Client: The target is the ribosomal silencing factor RsfS from a Bacillota bacterium: MFMLKAVKLAGEAAEEKKAADIKILDISSRSSFTDYFILATGLNKIHTRAVADFVEETLAGQGVLPFSKGGYQEGEWILLDYLDFVVHIFTPEARDYYQLERLWHQD

The starting minibinder is: GEEEEEEELEIVEMMRILIAGLAEGYAKKIKKAKSKEERKKYMRIFEKRARFFEFVLEEPLKEEESEEVKEKLKEIAKEIKRKISLMMQ

The predicted pose of the binder on its target:
Amino acid sequence: MFMLKAVKLAGEAAEEKKAADIKILDISSRSSFTDYFILATGLNKIHTRAVADFVEETLAGQGVLPFSKGGYQEGEWILLDYLDFVVHIFTPEARDYYQLERLWHQD
Amino acid sequence: GEEEEEEELEIVEMMRILIAGLAEGYAKKIKKAKSKEERKKYMRIFEKRARFFEFVLEEPLKEEESEEVKEKLKEIAKEIKRKISLMMQ
């Protein structure tokens, strides 16, 4: 599966599981190992885990597995690391506190 | 207020937990890697992940953060630097 298809599928899975404020950030300006961040917000810690589960299950159905995961048990900021792209799933409080997308709009 | 500060401290502490988990996960994958090239690749990717988090912590997040929150952010940034150094050895 091509990486961009996996990125779009991850975003669609998050949307299907009712995540909010979904953004796909293209960070490929560096010829590095990672080209995209996918940001999504769940309602609370329970919902963030459910979104992460569904994203992971959906991508696994296409043979795409994460290299590493973080934050799942705590649920406030869950990271699914696919090497070529990273999925970030936040509670609203964590999303608002960190505002990761601001780091790309500071020209 | 005190409620906002407690929530911010919890959110900031989750960064420490996230970074620790990431470092552990990468260390395990590096240990099982089948070649020097693969190990170096994973080490470099971990470094990029960790420096992104360090960058997030170093950018102004809120102007009115308490001294306790600021100190915790500094502690986490130092931990990130240590984990990068250890991983890149």

Consultant: All structures and binding outcomes here are computed predictions, not measurements.

Client: For the first step, does Y42W in the binder improve complementarity with the target?

Consultant: No, predicted binding becomes much worse. Y42, on the binder's second helix, rests against the target's F67. With the larger tryptophan there, the complex cannot be placed with confidence, so there are no reliable contacts to explain the drop. The starting design stays.

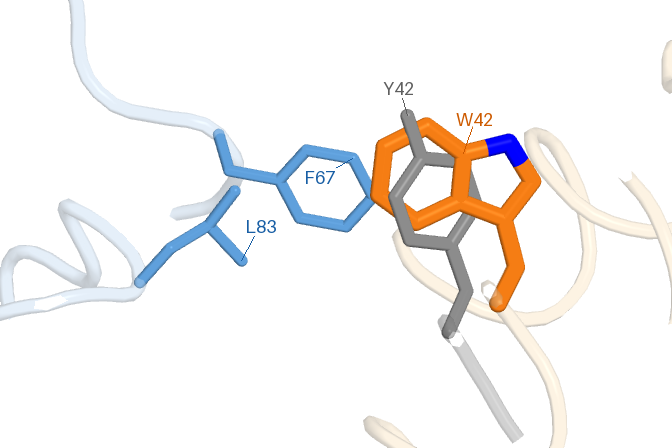
Y42W near target F67 and L83, with the old side chain in gray, the new one in orange and target residues in blue. The close-ups each come from a single predicted structure, whose polar contacts are dashed; the text goes by what most predictions agree on, which may be fewer bonds.

Client: Would F55A leave the binder holding the target any differently from the starting design?

Consultant: Yes, it is predicted to bind more strongly, and the mutation is kept. Alanine on the second helix still touches the target's L103, as phenylalanine did. Binder R49 gains a salt bridge to target D35, and binder E59 and P60 reach target R102 and Y97, though a few other contacts go. Removing the ring may let the helix settle better.

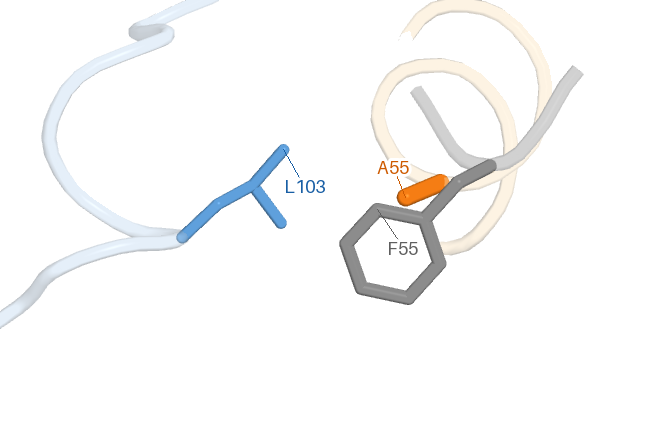
F55A beside target L103.

Client: Can the K29H variant out-bind the best design so far?

Consultant: Yes, the predictions say it can, so K29H joins F55A. Lysine on the first helix lay against the target's F67. Histidine keeps that contact and adds a hydrogen bond to the F67 backbone, which plausibly anchors this edge of the interface.

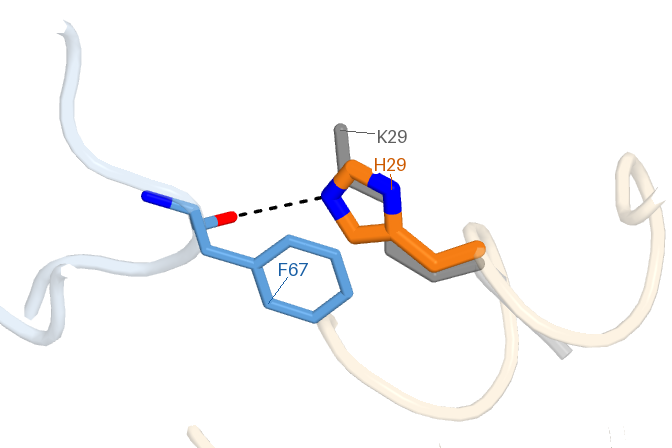
K29H beside target F67.

Client: Should I11A be considered a gain-of-binding variant?

Consultant: No, it is expected to lose a great deal of binding, and it is dropped. I11, on the first helix, fits against target E93, A94, Y97 and Y98, with a backbone hydrogen bond to Y98. Alanine retains only the Y97 contact, probably leaving this patch poorly filled.

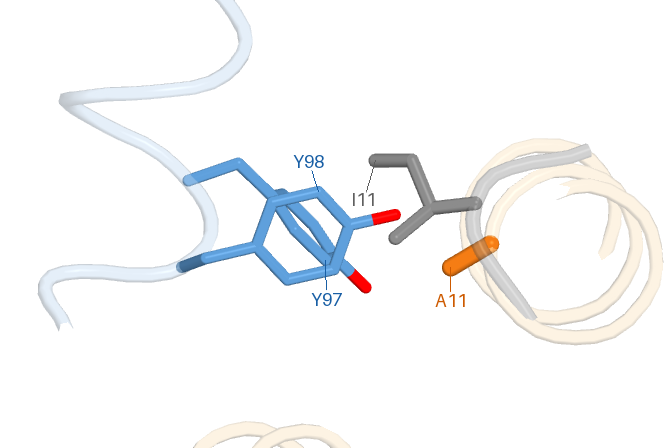
I11A near target Y97 and Y98, with the old binder laid onto the new pose.

Client: Do E8R, F52M, V56L and P60L together improve the fit?

Consultant: Yes, modelled binding improves, and all four are carried forward. Binder position 8 stays against target Y97. On the second helix, M52 trades target L103 for W77 while keeping F37, L100 and W104. L56 also reaches W77, and L60 adds Y98 to its Y97 contact. Fuller coverage of this hydrophobic surface may explain the gain, but no single mutation can take the credit.

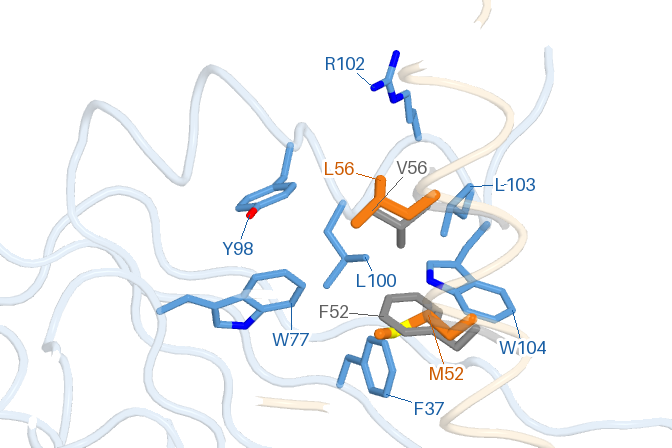
F52M and V56L among target F37, W77, Y98, L100 and W104.

Client: On this updated binder, would Y42W make any difference?

Consultant: No, predicted binding is essentially the same, so tyrosine stays. Either ring lies against target F67 and L83. The mutation that was so damaging in the starting design is tolerated here, perhaps because the rest of the interface now holds more firmly.

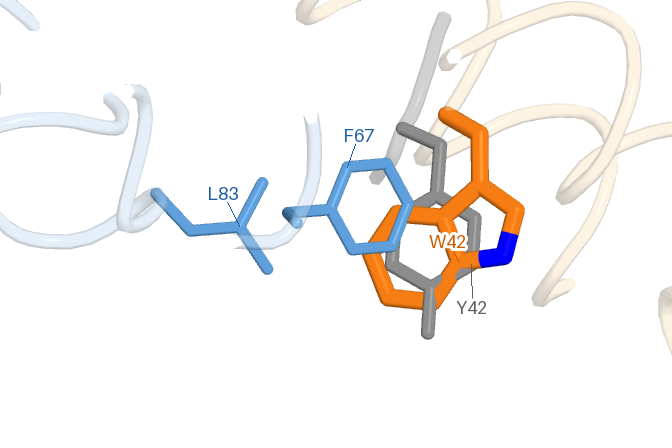
Y42W against target F67 and L83 in the updated binder.

Client: Can E7K beat the best design so far?

Consultant: No, it ties in the predictions and is set aside. E7, on the first helix, only grazes the target's E93, while lysine settles against it. Opposite charges look attractive, but no salt bridge appears, and charges at a watery rim often count for little.

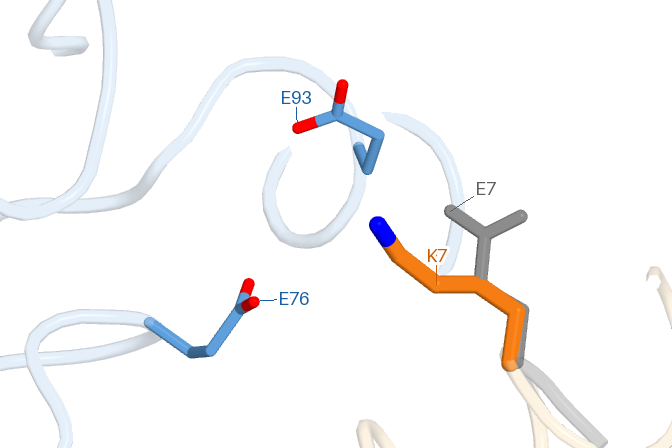
E7K near target E76 and E93.

Client: Does I11S count as a gain of binding?

Consultant: No, the computed effect is neutral, and isoleucine stays. Serine gives up packing against target E93 and Y98, but keeps the Y97 contact and the backbone hydrogen bond to Y98, and adds a hydrogen bond to target E76. That may offset the lost bulk in a way alanine could not, although alanine was tested in an earlier binder.

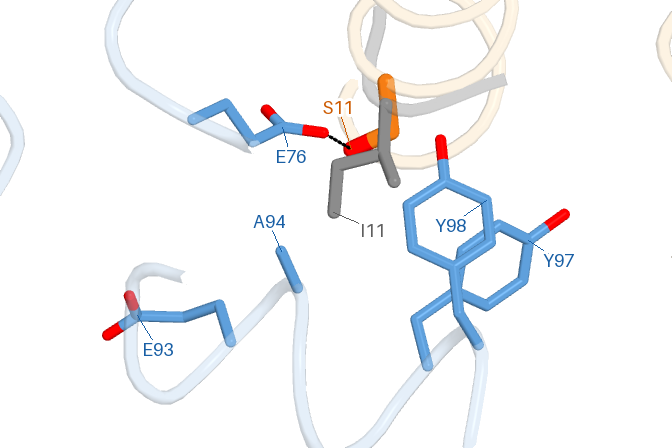
I11S among target E76, E93, Y97 and Y98.

Client: Does I17D make the interface more complementary?

Consultant: No, predicted binding is unchanged, and it is not kept. I17, on the first helix, touches the target's E74. Aspartate does too, putting like charges together. Solvent may soften the repulsion, or new contacts from binder L18 and L22 to target G71 and S68 may balance it.

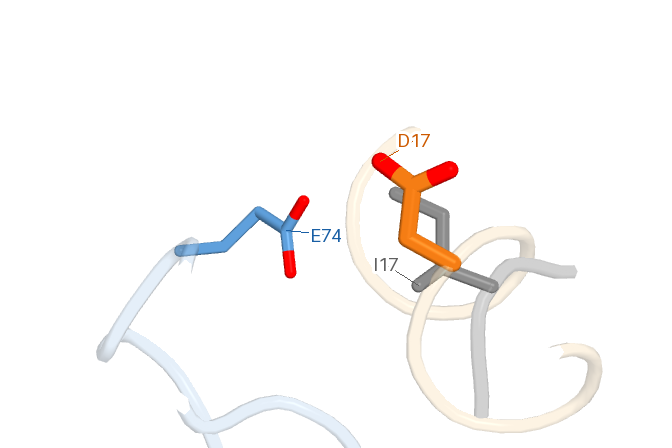
I17D beside target E74.

Client: Would L56Y change how the binder holds the target?

Consultant: Yes, it is expected to bind far more weakly, so leucine stays. L56 nestles among target W77, Y98 and L100. Tyrosine lies instead against L100, L103 and W104, and the binder's M52 loses W77 and L100. The ring seems too large for leucine's place and appears to disturb its neighbor.

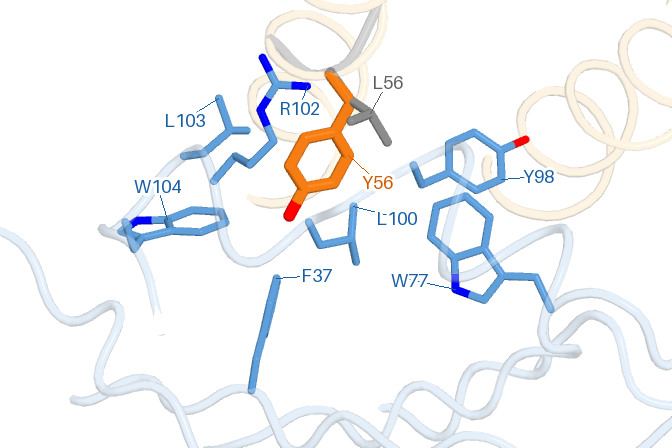
L56Y among target W77, Y98, L100, L103 and W104.

Client: Can a variant with H29G, F53L, E59F and E63K out-bind the best design so far?

Consultant: No, it falls far short in the predictions and is discarded. G29 loses histidine's hold on target F67, and L53 loses phenylalanine's contact with target W77. K63 exchanges a salt bridge to target R102 for packing and a backbone hydrogen bond at Y97. F59 gains a hold on target Y98, Q99 and L103, but the whole pose shifts. The blame cannot be assigned to one mutation.

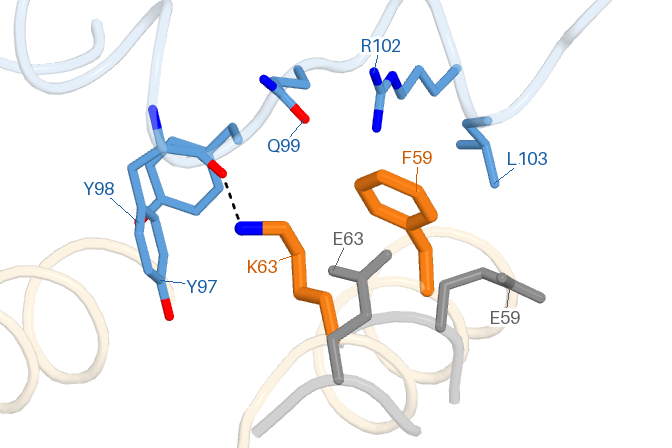
E59F and E63K near target Y97, Y98, Q99, R102 and L103, with the old binder laid onto the new pose.

Client: Should R8L, V12K, L56I and L73A together be considered a gain?

Consultant: No, the set is predicted to lose binding and is not adopted. Binder positions 8 and 12 both come away from target Y97, as does position 73 on the third helix, which only brushed it. I56 trades target Y98 for L103. A looser grip on these neighboring tyrosines is a plausible shared cause.

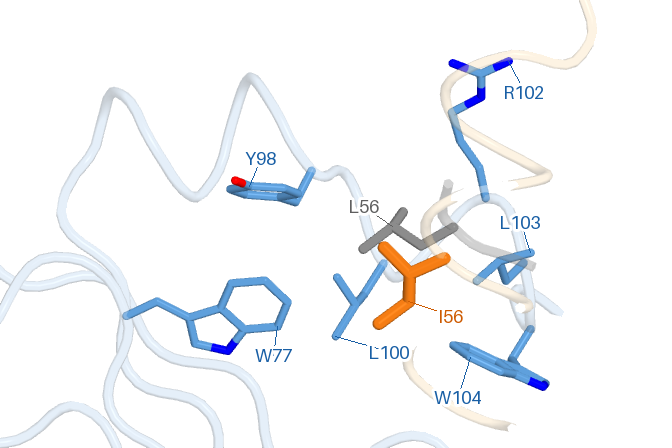
L56I among target W77, Y98, L100 and L103.

Client: Does E59F alone improve complementarity?

Consultant: No, modelled binding stays level, and glutamate remains. E59, on the second helix, hardly reaches target R102 and L103. Phenylalanine lies against both, but to no net benefit. This also suggests E59F was not enough by itself to cause the earlier four-mutation loss.

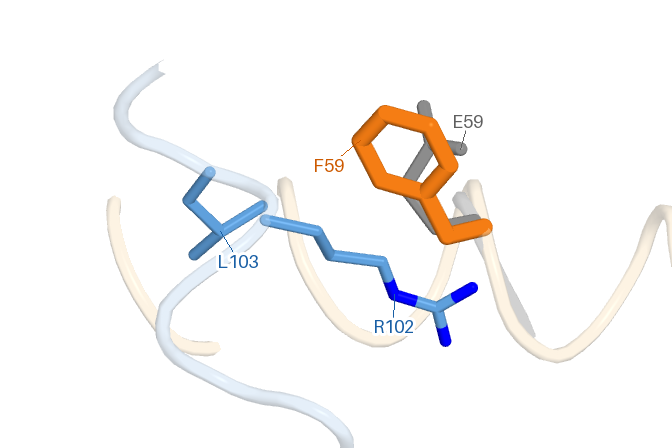
E59F beside target R102 and L103.

Client: Would the binder behave any differently with R49Y?

Consultant: Yes, it is predicted to bind more weakly, so arginine stays. R49, on the second helix, forms salt bridges with target D35 and D81 and a hydrogen bond to the L83 backbone. Tyrosine keeps a hydrogen bond to D81 and touches target F33 and L79, but a neutral ring probably cannot replace a positive charge between aspartates.

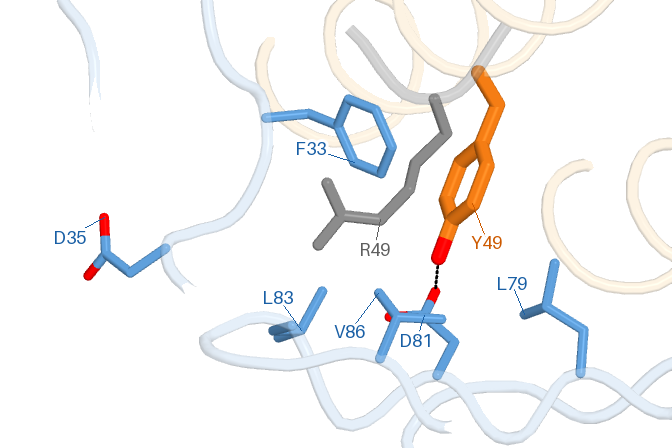
R49Y among target F33, D35, L79, D81 and L83.

Client: Can I11M, L18W, G21S and H29V together outdo the best design so far?

Consultant: No, predicted binding is far weaker, and none is kept. Along the first helix, M11 adds target A94, while W18 adds target G71, I78 and a hydrogen bond to the W77 backbone. S21, like glycine, scarcely touches the target. V29 stays against target F67 but loses the hydrogen bond. That loss or crowding by tryptophan may contribute, but the contacts do not single out a cause.

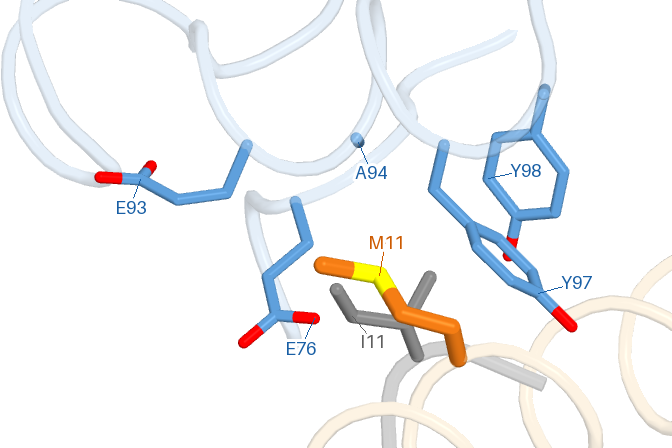
I11M among target E93, A94, Y97 and Y98.

Client: Is the combination of I45L, L56K, E59N and L73E a gain-of-binding variant?

Consultant: No, the computed loss is large, and the set is dropped. L45 keeps target F33 but loses L83, and N59 has no steady contact. K56 leaves target W77 and L100, and binder M52 loses both as well. New hydrogen bonds, from K56 to the target's Y98 backbone and E73 to its Y97, evidently do not compensate. A charge at hydrophobic position 56 is a suspect, though it is not tested alone.

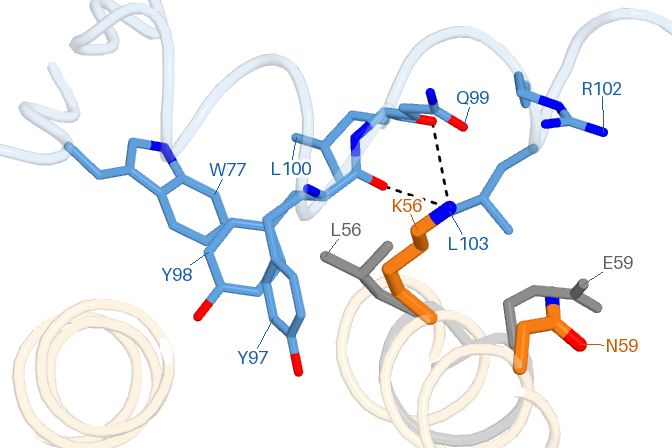
L56K and E59N near target W77, Y98, L100, R102 and L103.

Client: Does M52Y improve the fit to the target?

Consultant: No, predicted binding worsens, and methionine stays. Tyrosine keeps target F37 and W104 and reaches I27, but loses W77 and L100. Binder K48 also loses its hydrogen bond to the I27 backbone. Phenylalanine reached L100 from this position in earlier designs, so the hydroxyl may be as much of a problem as the ring.

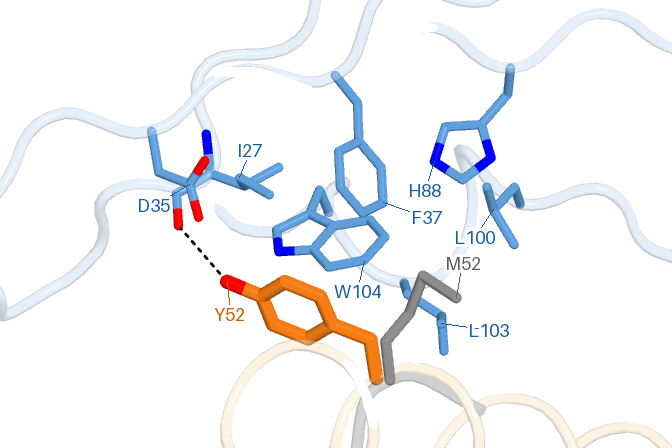
M52Y among target I27, F37, L100 and W104.

Client: Would F53M shift binding either way?

Consultant: No, it is expected to bind essentially no differently, and it is not kept. F53, on the second helix, rests on target W77, whereas methionine only skims W77 and L79. Binder M52 also loses W77 and L100, and the contacts do not explain why this costs so little.

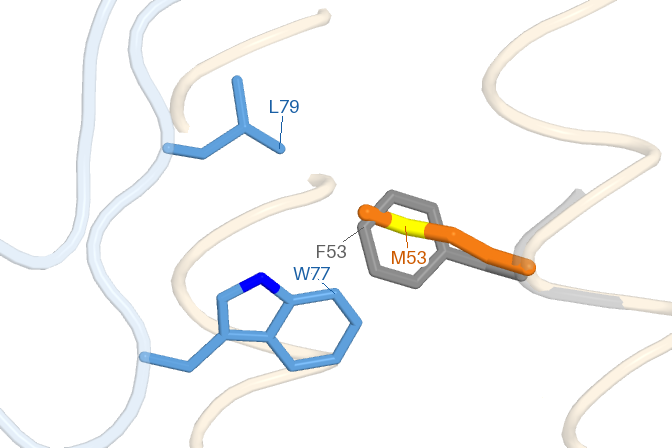
F53M near target W77 and L79.

Client: Which design is best overall?

Consultant: The one from the fifth step, carrying E8R, K29H, F52M, F55A, V56L and P60L. It is predicted to bind far better than the start, with a confidently modelled interface.

Its sequence is: GEEEEEERLEIVEMMRILIAGLAEGYAKHIKKAKSKEERKKYMRIFEKRARMFEALLEELLKEEESEEVKEKLKEIAKEIKRKISLMMQ

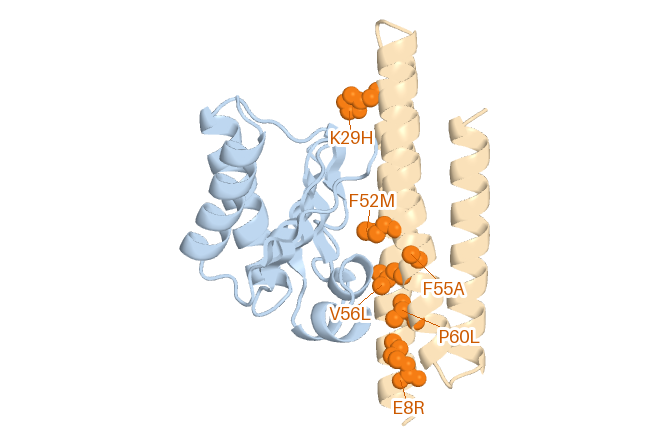
The whole final complex, with the target in pale blue, the binder in pale orange and side chains that differ from the start as orange spheres.

Client: What does this target want from a binder?

Consultant: The predictions favor nonpolar side chains of moderate size over the target's W77, Y98, L100 and W104. Methionine at binder position 52 and leucine at 56 serve there, with a small alanine at 55 facing target L103. Binder I11, V12 and L60 cover the target's Y97 region, and serine can stand in at 11, apparently through hydrogen bonding.

They also favor well-placed polar partners: arginine at binder position 49 between target D35 and D81, and histidine at 29 bonding to the target's F67 backbone. Binder positions 7, 17, 53 and 59 each tolerate the substitution tested alone, without gaining from it.

They argue against tyrosine at binder positions 49, 52 or 56, alanine at 11 and, less certainly, a charge at 56. Tryptophan at 42 is neutral at best. Added contacts alone are a poor guide, since several variants gain them and are still predicted to bind no better.